# Reading a minibinder interface, mutation by mutation

The target is a bacterial DUF3445 domain-containing protein.

Target sequence: MLPYFPFEQDVFSMSLGVRALRPEETLIEVDAPRYADEVALKAALLTAGHAERFQGGPGTEELQWETLTVLLPAMARQSPEHFSLEVDGTRWCWHNRLLGTRTDFTPGDAASLPLAPLDWFGRQVQEDLLLLAGTHEGFPLVAGQLCFPSGWCLGDKLGRSLLAVHEPVPQFNAKLGPSTLKLMEGLKPGRPVTRCNWAISVTERLDLEPRTLPEWRHLFDGITPDNAGERCFLRLERQTLTRLPRTRAILFTIHTYVAPVASEVEAPGRRQRLARVLRTVPADTAAYKRITPVLAPLLGYLEAGEADAGWNG

Starting minibinder: MYTEEEFLEILEEIFEAFKDDEDFSEFYPEYEEIREYIRDFFSNDGDDDDRDYLIIAAIFFFALRIIFS

Here is the predicted structure of the unmutated complex.
């Protein structure tokens, strides 16, 4: 059973997803039952195609190091059963109890780590990690480690601005007005936000880069009300945004969770809740979220499981 | 602090910047959902600082979906 079920009301709403991160929450969340397999999968994906999954463009070293200086202390404080950090002058001593590793390094010293800082860090967490520069050029994506994407890949997006997509080169269209630029400066250090995005998938795969589609597109076939609970998957993305205090960069993290719908609706009331949410998703939104092909059989599954007394009268 | 109209104008600027891009039409439902999100906050709430910040975050998440799709 996944740690989230983002259907808190009987109606679909965007407002249910966006909130401030609570003080007891962290940007990096350990899902202990899935950690070992997912970190191993990341390592295998990075070995199979490193440049496709990790990019640290020229001049991004400071942004990558600041990510570590923000996240490692928080992880050690919030999850001391999994991580510890000791700082002795400029030397940082990191212990990952989940992997059984110890790493000594000096932030800012590239020779002190065996990998680029963000790459080394990302191999220890389940989240995908994206760094956007905080420049007036519209917060371009400048570095990232992306292993579990849904429908995109890192190489296609590197250098793209949040607000300028018309040109394939770093020269961005100056479409932004002063009000939009002022709004983008409104994200502040120490005030992270989170959103739980959700989708219905027909595969348990975490890596859904566009090139994987031929390997799983057949799984849309043959879904019926009798099998939809096991053939459809709830795919959740716990997304966070925060502003890094020194570089003013935006750190975007994505923790992907996947499980069969049947397992996530075992708790009382969840079948009804998910069915009512799905019935209230606007048709264009259902098409955009790619729910439409499985919607009828999935609703049949959810509503049949209600035991007739609750729903029929 | 922003008014409902100021937020809607900013969202419209983002829409206008991308509306002529190939395949932008698949984001029209998300654009409309963000508009309703803004209107819901202003119809029911007097806690302006947290609401402004959450609307800013929602617009950020929307822009990220356009870029990373």
């Amino acid at each position: 059973m996944l740690p989230y079920f983002p259907f808190e009301q009987d109606v679909f709403s965007m407002s249910l997803g966006v909130r401030a991160l609570r003080p007891e929450e962290t940007l990096i969340e350990v899902d202990a039952p899935r950690y070992a397999d997912e970190v191993a999968l990341k390592a295998a994906l990075l070995t199979a195609g490193h440049a496709e999954r990790f990019q640290g463009g020229p001049g991004t070293e400071e942004l990558q190091w600041e990510t570590l200086t923000v996240l490692l202390p928080a992880m050690a404080r919030q999850s001391p059963e999994h991580f510890s950090l000791e700082v002795d002058g400029t030397r940082w001593c990191w212990h990952n109890r989940l992997l059984g590793t110890r790493t000594d390094f000096t932030p800012g010293d590239a020779a002190s780590l065996p990998l680029a800082p963000l790459d080394w860090f990302g191999r220890q967490v389940q989240e995908d990690l994206l760094l956007l520069a905080g420049t007036h050029e519209g917060f371009p994506l400048v570095a990232g480690q992306l292993c579990f994407p849904s429908g995109w890949c890192l190489g296609d997006k590197l250098g793209r601005s949040l607000l300028a997509v018309h040109e394939p080169v770093p020269q961005f269209n100056a479409k932004l007005g002063p009000s939009t630029l002022k709004l983008m400066e409104g994200l502040k250090p120490g005030r992270p936000v989170t959103r739980c995005n959700w989708a219905i998938s027909v595969t348990e795969r975490l890596d859904l880069e566009p090139r994987t589609l031929p390997e799983w597109r057949h799984l849309f076939d043959g879904i019926t009300p009798d099998n939809a609970g096991e053939r459809c998957f709830l795919r959740l993305e716990r997304q966070t945004l925060t502003r890094l205090p020194r570089t003013r960069a935006i750190l975007f993290t994505i923790h992907t969770y996947v499980a069969p719908v049947a397992s996530e609706v075992e708790a009382p009331g969840r079948r009804q809740r998910l069915a009512r949410v799905l019935r209230t998703v606007p048709a264009d939104t259902a098409a955009y979220k790619r729910i439409t092909p499985v919607l009828a059989p999935l609703l049949g599954y959810l509503e049949a499981g209600e035991a007739d007394a609750g729903w029929n009268g | 602090m922003y008014t409902e109209e100021e937020f809607l104008e900013i969202l419209e600027e983002i829409f206008e910047a991308f509306k002529d891009d190939e395949d932008f039409s698949e984001f029209y439902p998300e654009y409309e959902e963000i508009r309703e999100y803004i209107r819901d906050f202003f119809s029911n709430d007097g806690d302006d600082d947290d609401r402004d910040y959450l609307i800013i975050a929602a617009i950020f998440f929307f822009a990220l979906r356009i870029i990373f799709s």

All structures and binding effects described here are predicted by computation, not measured.

## Helices 1 and 2

Problem: What does F18Y, which adds a hydroxyl in the binder's first helix, do to the starting design?

Solution: The score is about the same. Phe18 has no stable contact, while Tyr18 hydrogen-bonds to the backbone of target Leu162, apparently to little benefit. The parent, meaning the best design so far, changes only for a superior candidate, so it stays.

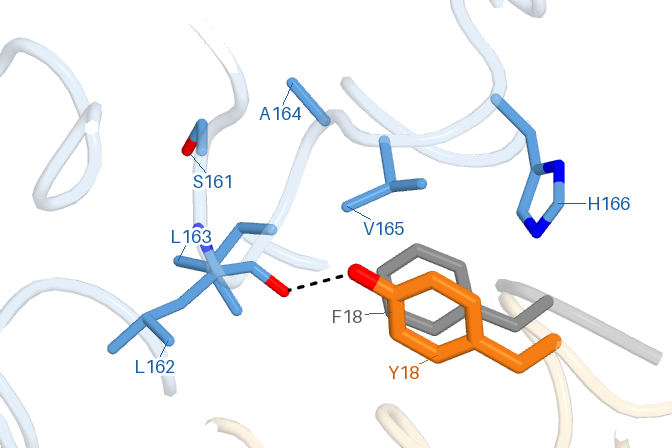
F18Y near target Leu162, with the old side chain gray, the new one orange and target residues blue. Each close-up shows one of several predicted models, with close polar atoms joined by dashes; the text follows the consensus of the predictions, so the two can differ.

Problem: How do E36F and Y37F fare together in helix 2?

Solution: Predicted affinity is essentially unchanged. Position 36 makes no lasting contact as either residue, and position 37 loses its packing against target Ser15, which seems dispensable.

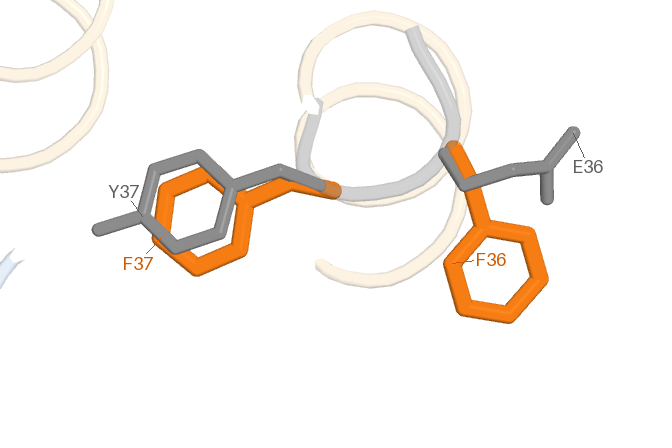
E36F and Y37F, with the old binder overlaid on the new pose and no target residue close enough to draw.

## The far end of helix 3 and nearby helix 2

Problem: What happens when A63Y puts a large ring on helix 3?

Solution: This candidate is expected to enhance affinity and becomes the parent. Ala63 has no consistent contact. Tyr63 lies against target Phe139, Leu176 and Met184 and hydrogen-bonds to the Phe139 backbone. Tyrosine probably suits this spot because its ring covers unused nonpolar surface while its hydroxyl finds a partner.

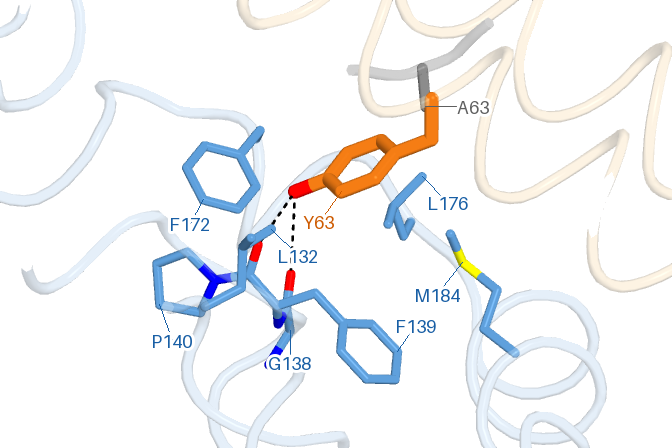
A63Y beside target Phe139, Leu176 and Met184.

Problem: What comes of pairing P29T in helix 2 with L64K in helix 3?

Solution: The candidate is far inferior by the score. No reliable pose emerges, so its contacts are unknown. In the parent, Pro29 only grazes target Thr285, whereas Leu64 nestles against target Leu132, Leu241 and Phe252. A charge among those nonpolar side chains is the likelier cause, though the mutations are not separated.

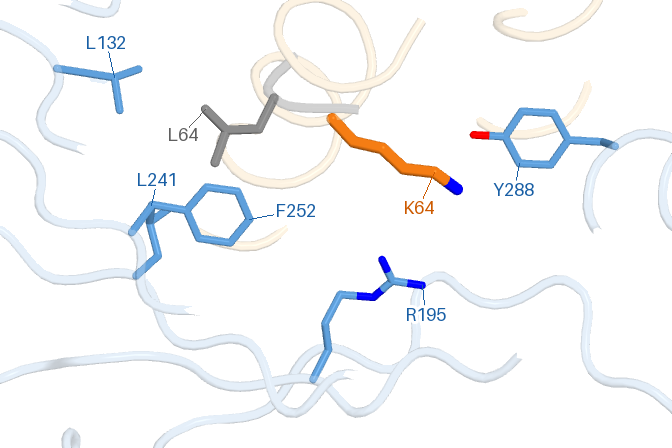
L64K in an uncertain pose near target Leu132, Leu241 and Phe252.

Problem: How does the parent respond to E26Q in helix 2 with F68L in helix 3?

Solution: The pair is superior by the score, and both mutations are carried forward. Gln26 rests on target Tyr288, which Glu26 only brushes. Leu68 keeps the phenylalanine's contacts with target Leu130, Leu141, Trp152 and Phe252 and adds a backbone hydrogen bond to Trp152. The neutral amide may suit the tyrosine ring, or the smaller leucine may seat the helix better; neither can claim the credit alone.

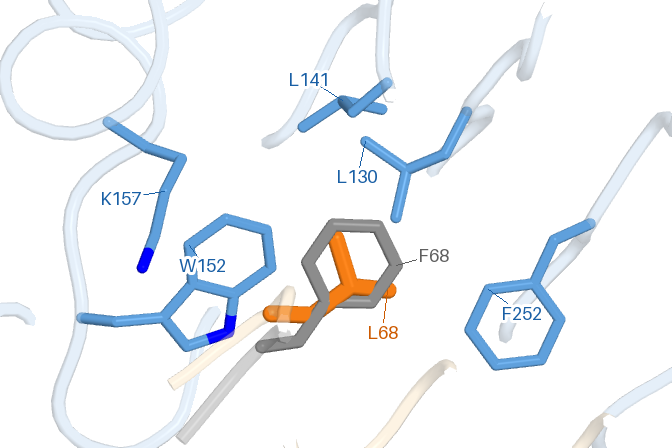
F68L among target Leu130, Leu141, Trp152 and Phe252.

## Helix 2 and the body of helix 3

Problem: What does E36F do by itself on this parent?

Solution: It is expected neither to help nor to hurt. Unlike Glu36, Phe36 reaches target Met14, and binder Glu30 regains a salt bridge with target Arg195. Added contacts evidently need not improve a design.

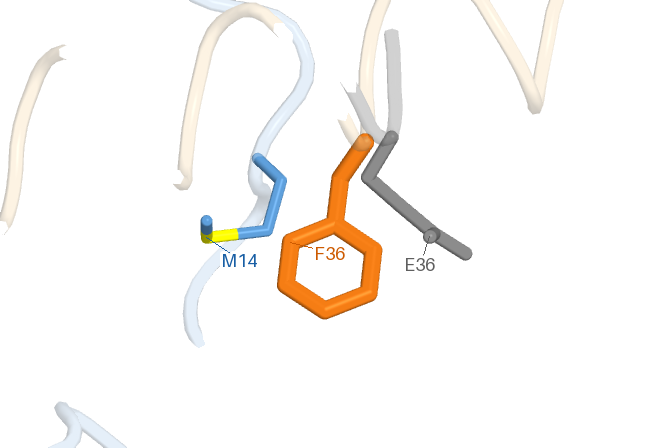
E36F beside target Met14.

Problem: What follows from I56M and L64R, both in helix 3?

Solution: They are expected to reduce affinity sharply. Met56 covers target Leu183 and Leu187 just as isoleucine does. Arg64, however, loses the leucine's hold on target Leu132 and Phe252, and binder Tyr63 loses its hydrogen bond to the target Phe139 backbone. As with lysine, a charge at 64 is the suspect, again without being isolated.

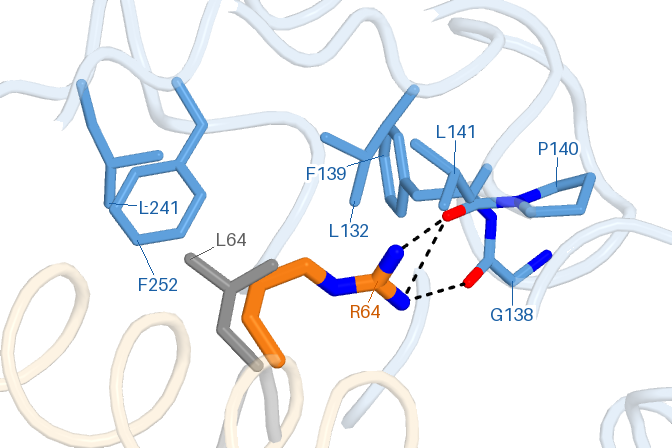
L64R near target Leu132, Leu241 and Phe252.

Problem: Does the more polar I34T matter in helix 2?

Solution: The score hardly moves. Neither residue holds a contact with the target, so position 34 probably contributes little directly.

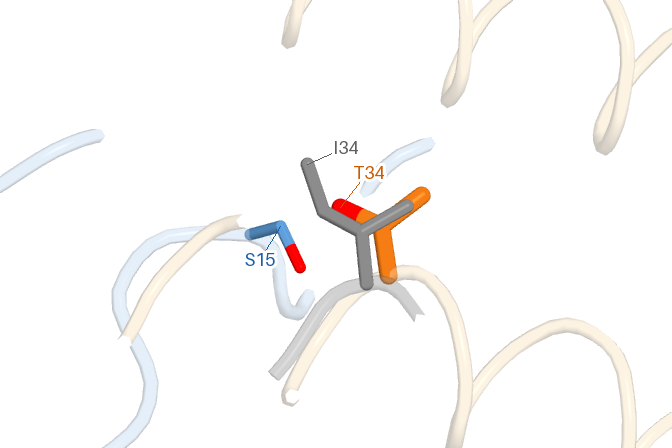
I34T with target Ser15.

Problem: What if Y37L removes the ring at binder position 37?

Solution: Predicted affinity stays about level. Tyr37 leans on target Ser15, while Leu37 only skims it. As with phenylalanine here, weakening this contact seems to cost little.

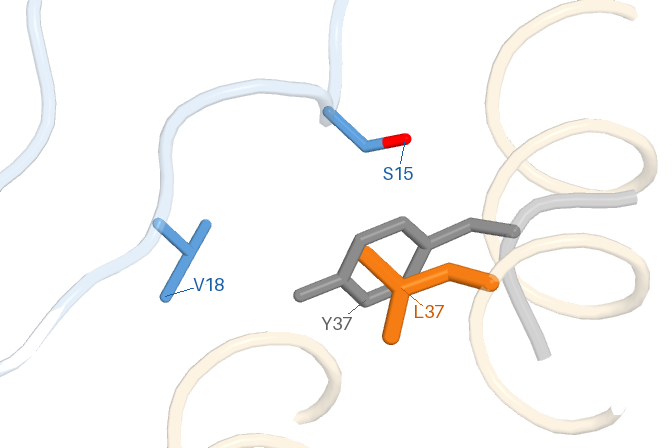
Y37L near target Ser15 and Val18.

Problem: How does L54Q fare, early in helix 3?

Solution: It is expected to hurt. Leu54 packs against target Val18 and Arg19, whereas Gln54 makes only glancing contact with them and Ala20. Binder Ile56, Phe60 and Phe61 also lose some packing. A polar amide probably covers this surface less well and may loosen the helix's seating.

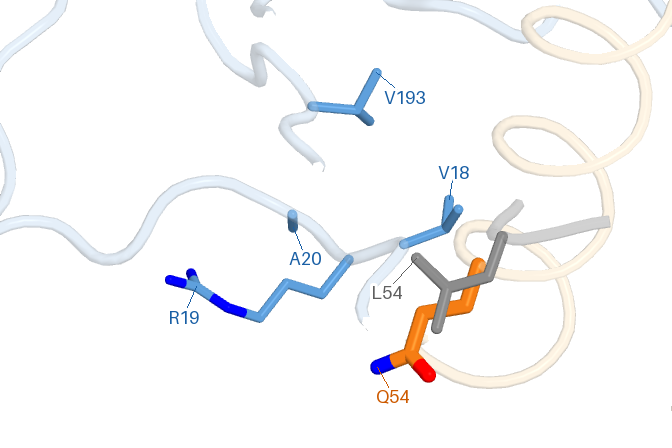
L54Q beside target Val18, Arg19 and Ala20.

## The flanking helices and both ends of helix 3

Problem: What happens when I10G and I14V trim helix 1?

Solution: The candidate roughly ties with the parent by the score. Ile10's packing on target Ser179, Thr180 and Leu183 gives way to a backbone hydrogen bond from Gly10 to Thr180, and Val14 keeps the isoleucine's contact with Thr180. New hydrogen bonds from binder Glu9 and Glu13 may offset the lost bulk.

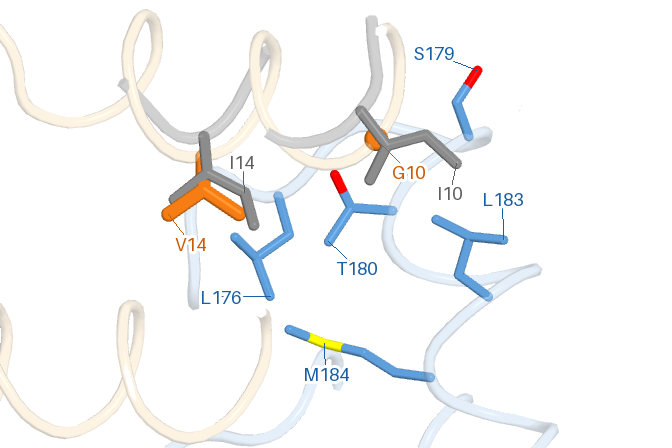
I10G and I14V facing target Ser179, Thr180 and Leu183.

Problem: What do Y37F in helix 2 and A58P in helix 3 do together?

Solution: They are expected to hurt badly. Phe37 scarcely reaches target Ser15. Pro58 presses on target Val18 more than alanine does, but binder Leu54, Phe60 and Phe61 each lose packing. Since Y37F is tolerated in an earlier candidate, proline is the probable cause: it lacks the backbone NH that a helix needs and may distort helix 3.

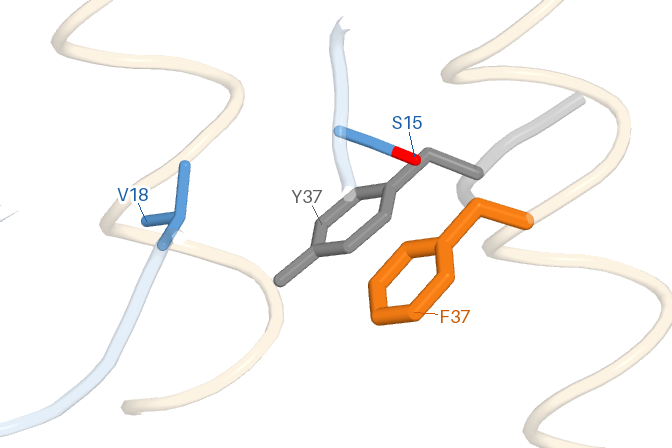
Y37F near target Ser15 and Val18.

Problem: How do I59L and L68K in helix 3 compare with the parent?

Solution: The pair is inferior by the score. Leu59 preserves the contact with target Leu183. Lys68 still touches target Trp152 and Phe252 and forms a salt bridge with Glu237, but gives up Leu130, Leu141 and the backbone bond to Trp152. The salt bridge may not repay that loss, although I59L could contribute.

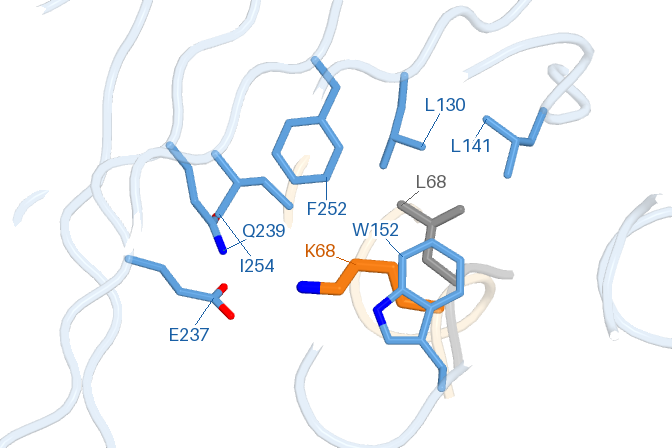
L68K among target Leu130, Trp152, Glu237 and Phe252.

## The C-terminus and the hydrophobic face

Problem: What does S69V do at the binder's C-terminus?

Solution: No real change in affinity is expected. Ser69 makes a backbone hydrogen bond to target Lys157, while Val69 only brushes Lys157 and Trp152. Binder Leu68 picks up a backbone bond to Lys157, which may compensate.

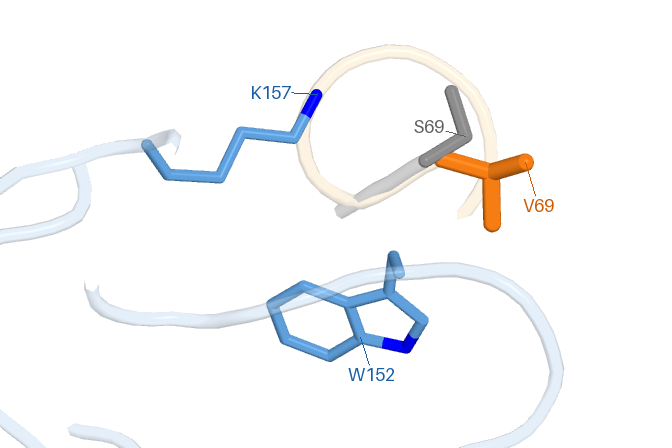
S69V beside target Trp152 and Lys157.

Problem: What does the larger, uncharged side chain of L64Y bring to helix 3?

Solution: It is expected to reduce affinity. Tyr64 keeps the leucine's contacts with target Leu132 and Phe252, adds Leu241 and hydrogen-bonds to the Phe252 backbone. Yet binder Leu54, Ile56 and Phe60 lose packing, perhaps because the ring crowds the site. Together with lysine and arginine, this suggests that position 64 needs a compact nonpolar residue.

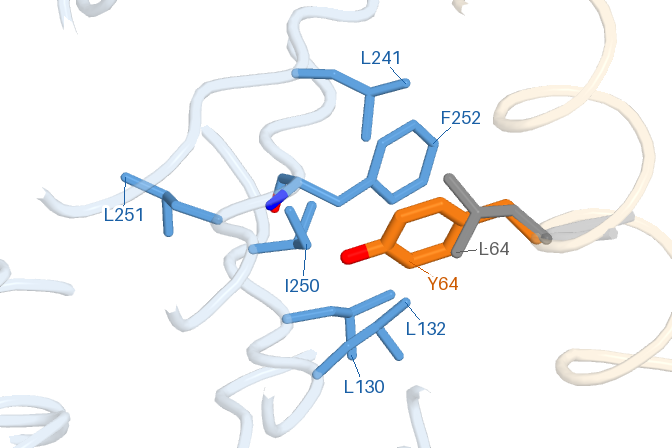
L64Y among target Leu132, Leu241 and Phe252.

Problem: Where do F27W in helix 2 and F60N in helix 3 leave the design?

Solution: By the score, this candidate is inferior. Trp27 settles on target Tyr288, which Phe27 only grazes. Phe60 spans target Leu132, Phe139, Met184, Leu187, Leu241 and Ile250, but Asn60 keeps just Met184 and Leu187, with a hydrogen bond to the Met184 backbone. Underfilling this nonpolar pocket is the likely cost, though the mutations are not tested apart.

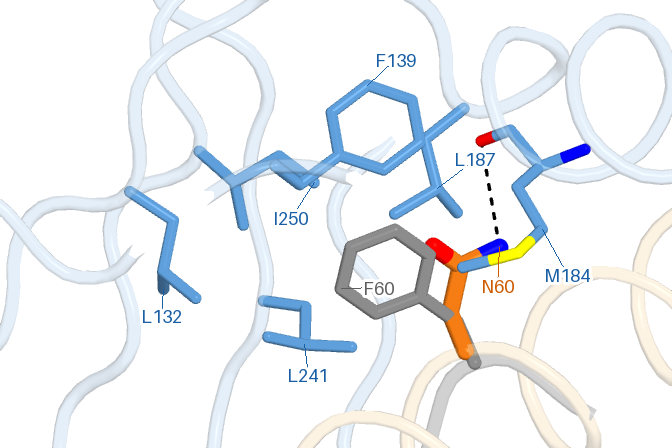
F60N among target Phe139, Met184, Leu187 and Ile250.

Problem: What does F7I, one nonpolar residue for another, do in helix 1?

Solution: The mutation is expected to hurt. Phe7 lies on target Leu183, which the shorter Ile7 hardly reaches. Binder Gln26 and Phe60 also lose packing, so reach seems to matter as well as hydrophobicity.

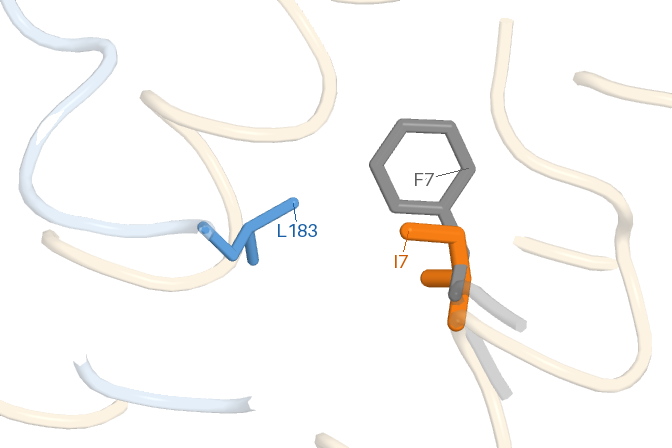
F7I beside target Leu183.

## The whole interface

The best design carries E26Q, A63Y and F68L. It is superior to the start by the score, and its interface is predicted with confidence.

Final sequence: MYTEEEFLEILEEIFEAFKDDEDFSQFYPEYEEIREYIRDFFSNDGDDDDRDYLIIAAIFFFYLRIILS

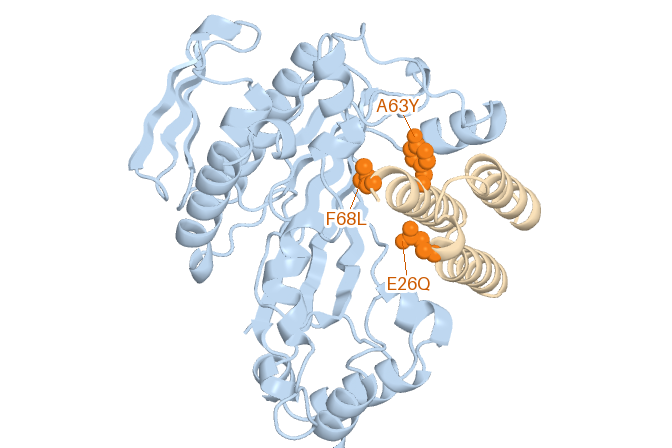
The final complex, with the target pale blue, the binder pale orange and the changed side chains as orange spheres.

The predictions favor an unbroken helix 3 presenting well-fitted nonpolar side chains. On the binder, that means phenylalanine at 60, filling the pocket around target Met184 and Leu187, and a compact leucine at 64 against target Leu132 and Phe252. Tyrosine at 63 supplies both packing and hydrogen bonding at target Phe139. Leucine suits 54, beside target Val18, and 68, beside target Trp152, where it arrives together with Gln26. From helix 1, phenylalanine at 7 reaches target Leu183.

Binder Tyr53 and Phe61 also pack extensively, and Asp49 and Asp50 pair with target Arg191, but none of these is varied. Binder positions 18, 34, 36, 37 and 69 tolerate the substitutions tried.

The predictions argue against charge or extra bulk at 64, proline within helix 3, and trading nonpolar packing at 54, 60 or 68 for a polar group, even one that gains a hydrogen bond or salt bridge.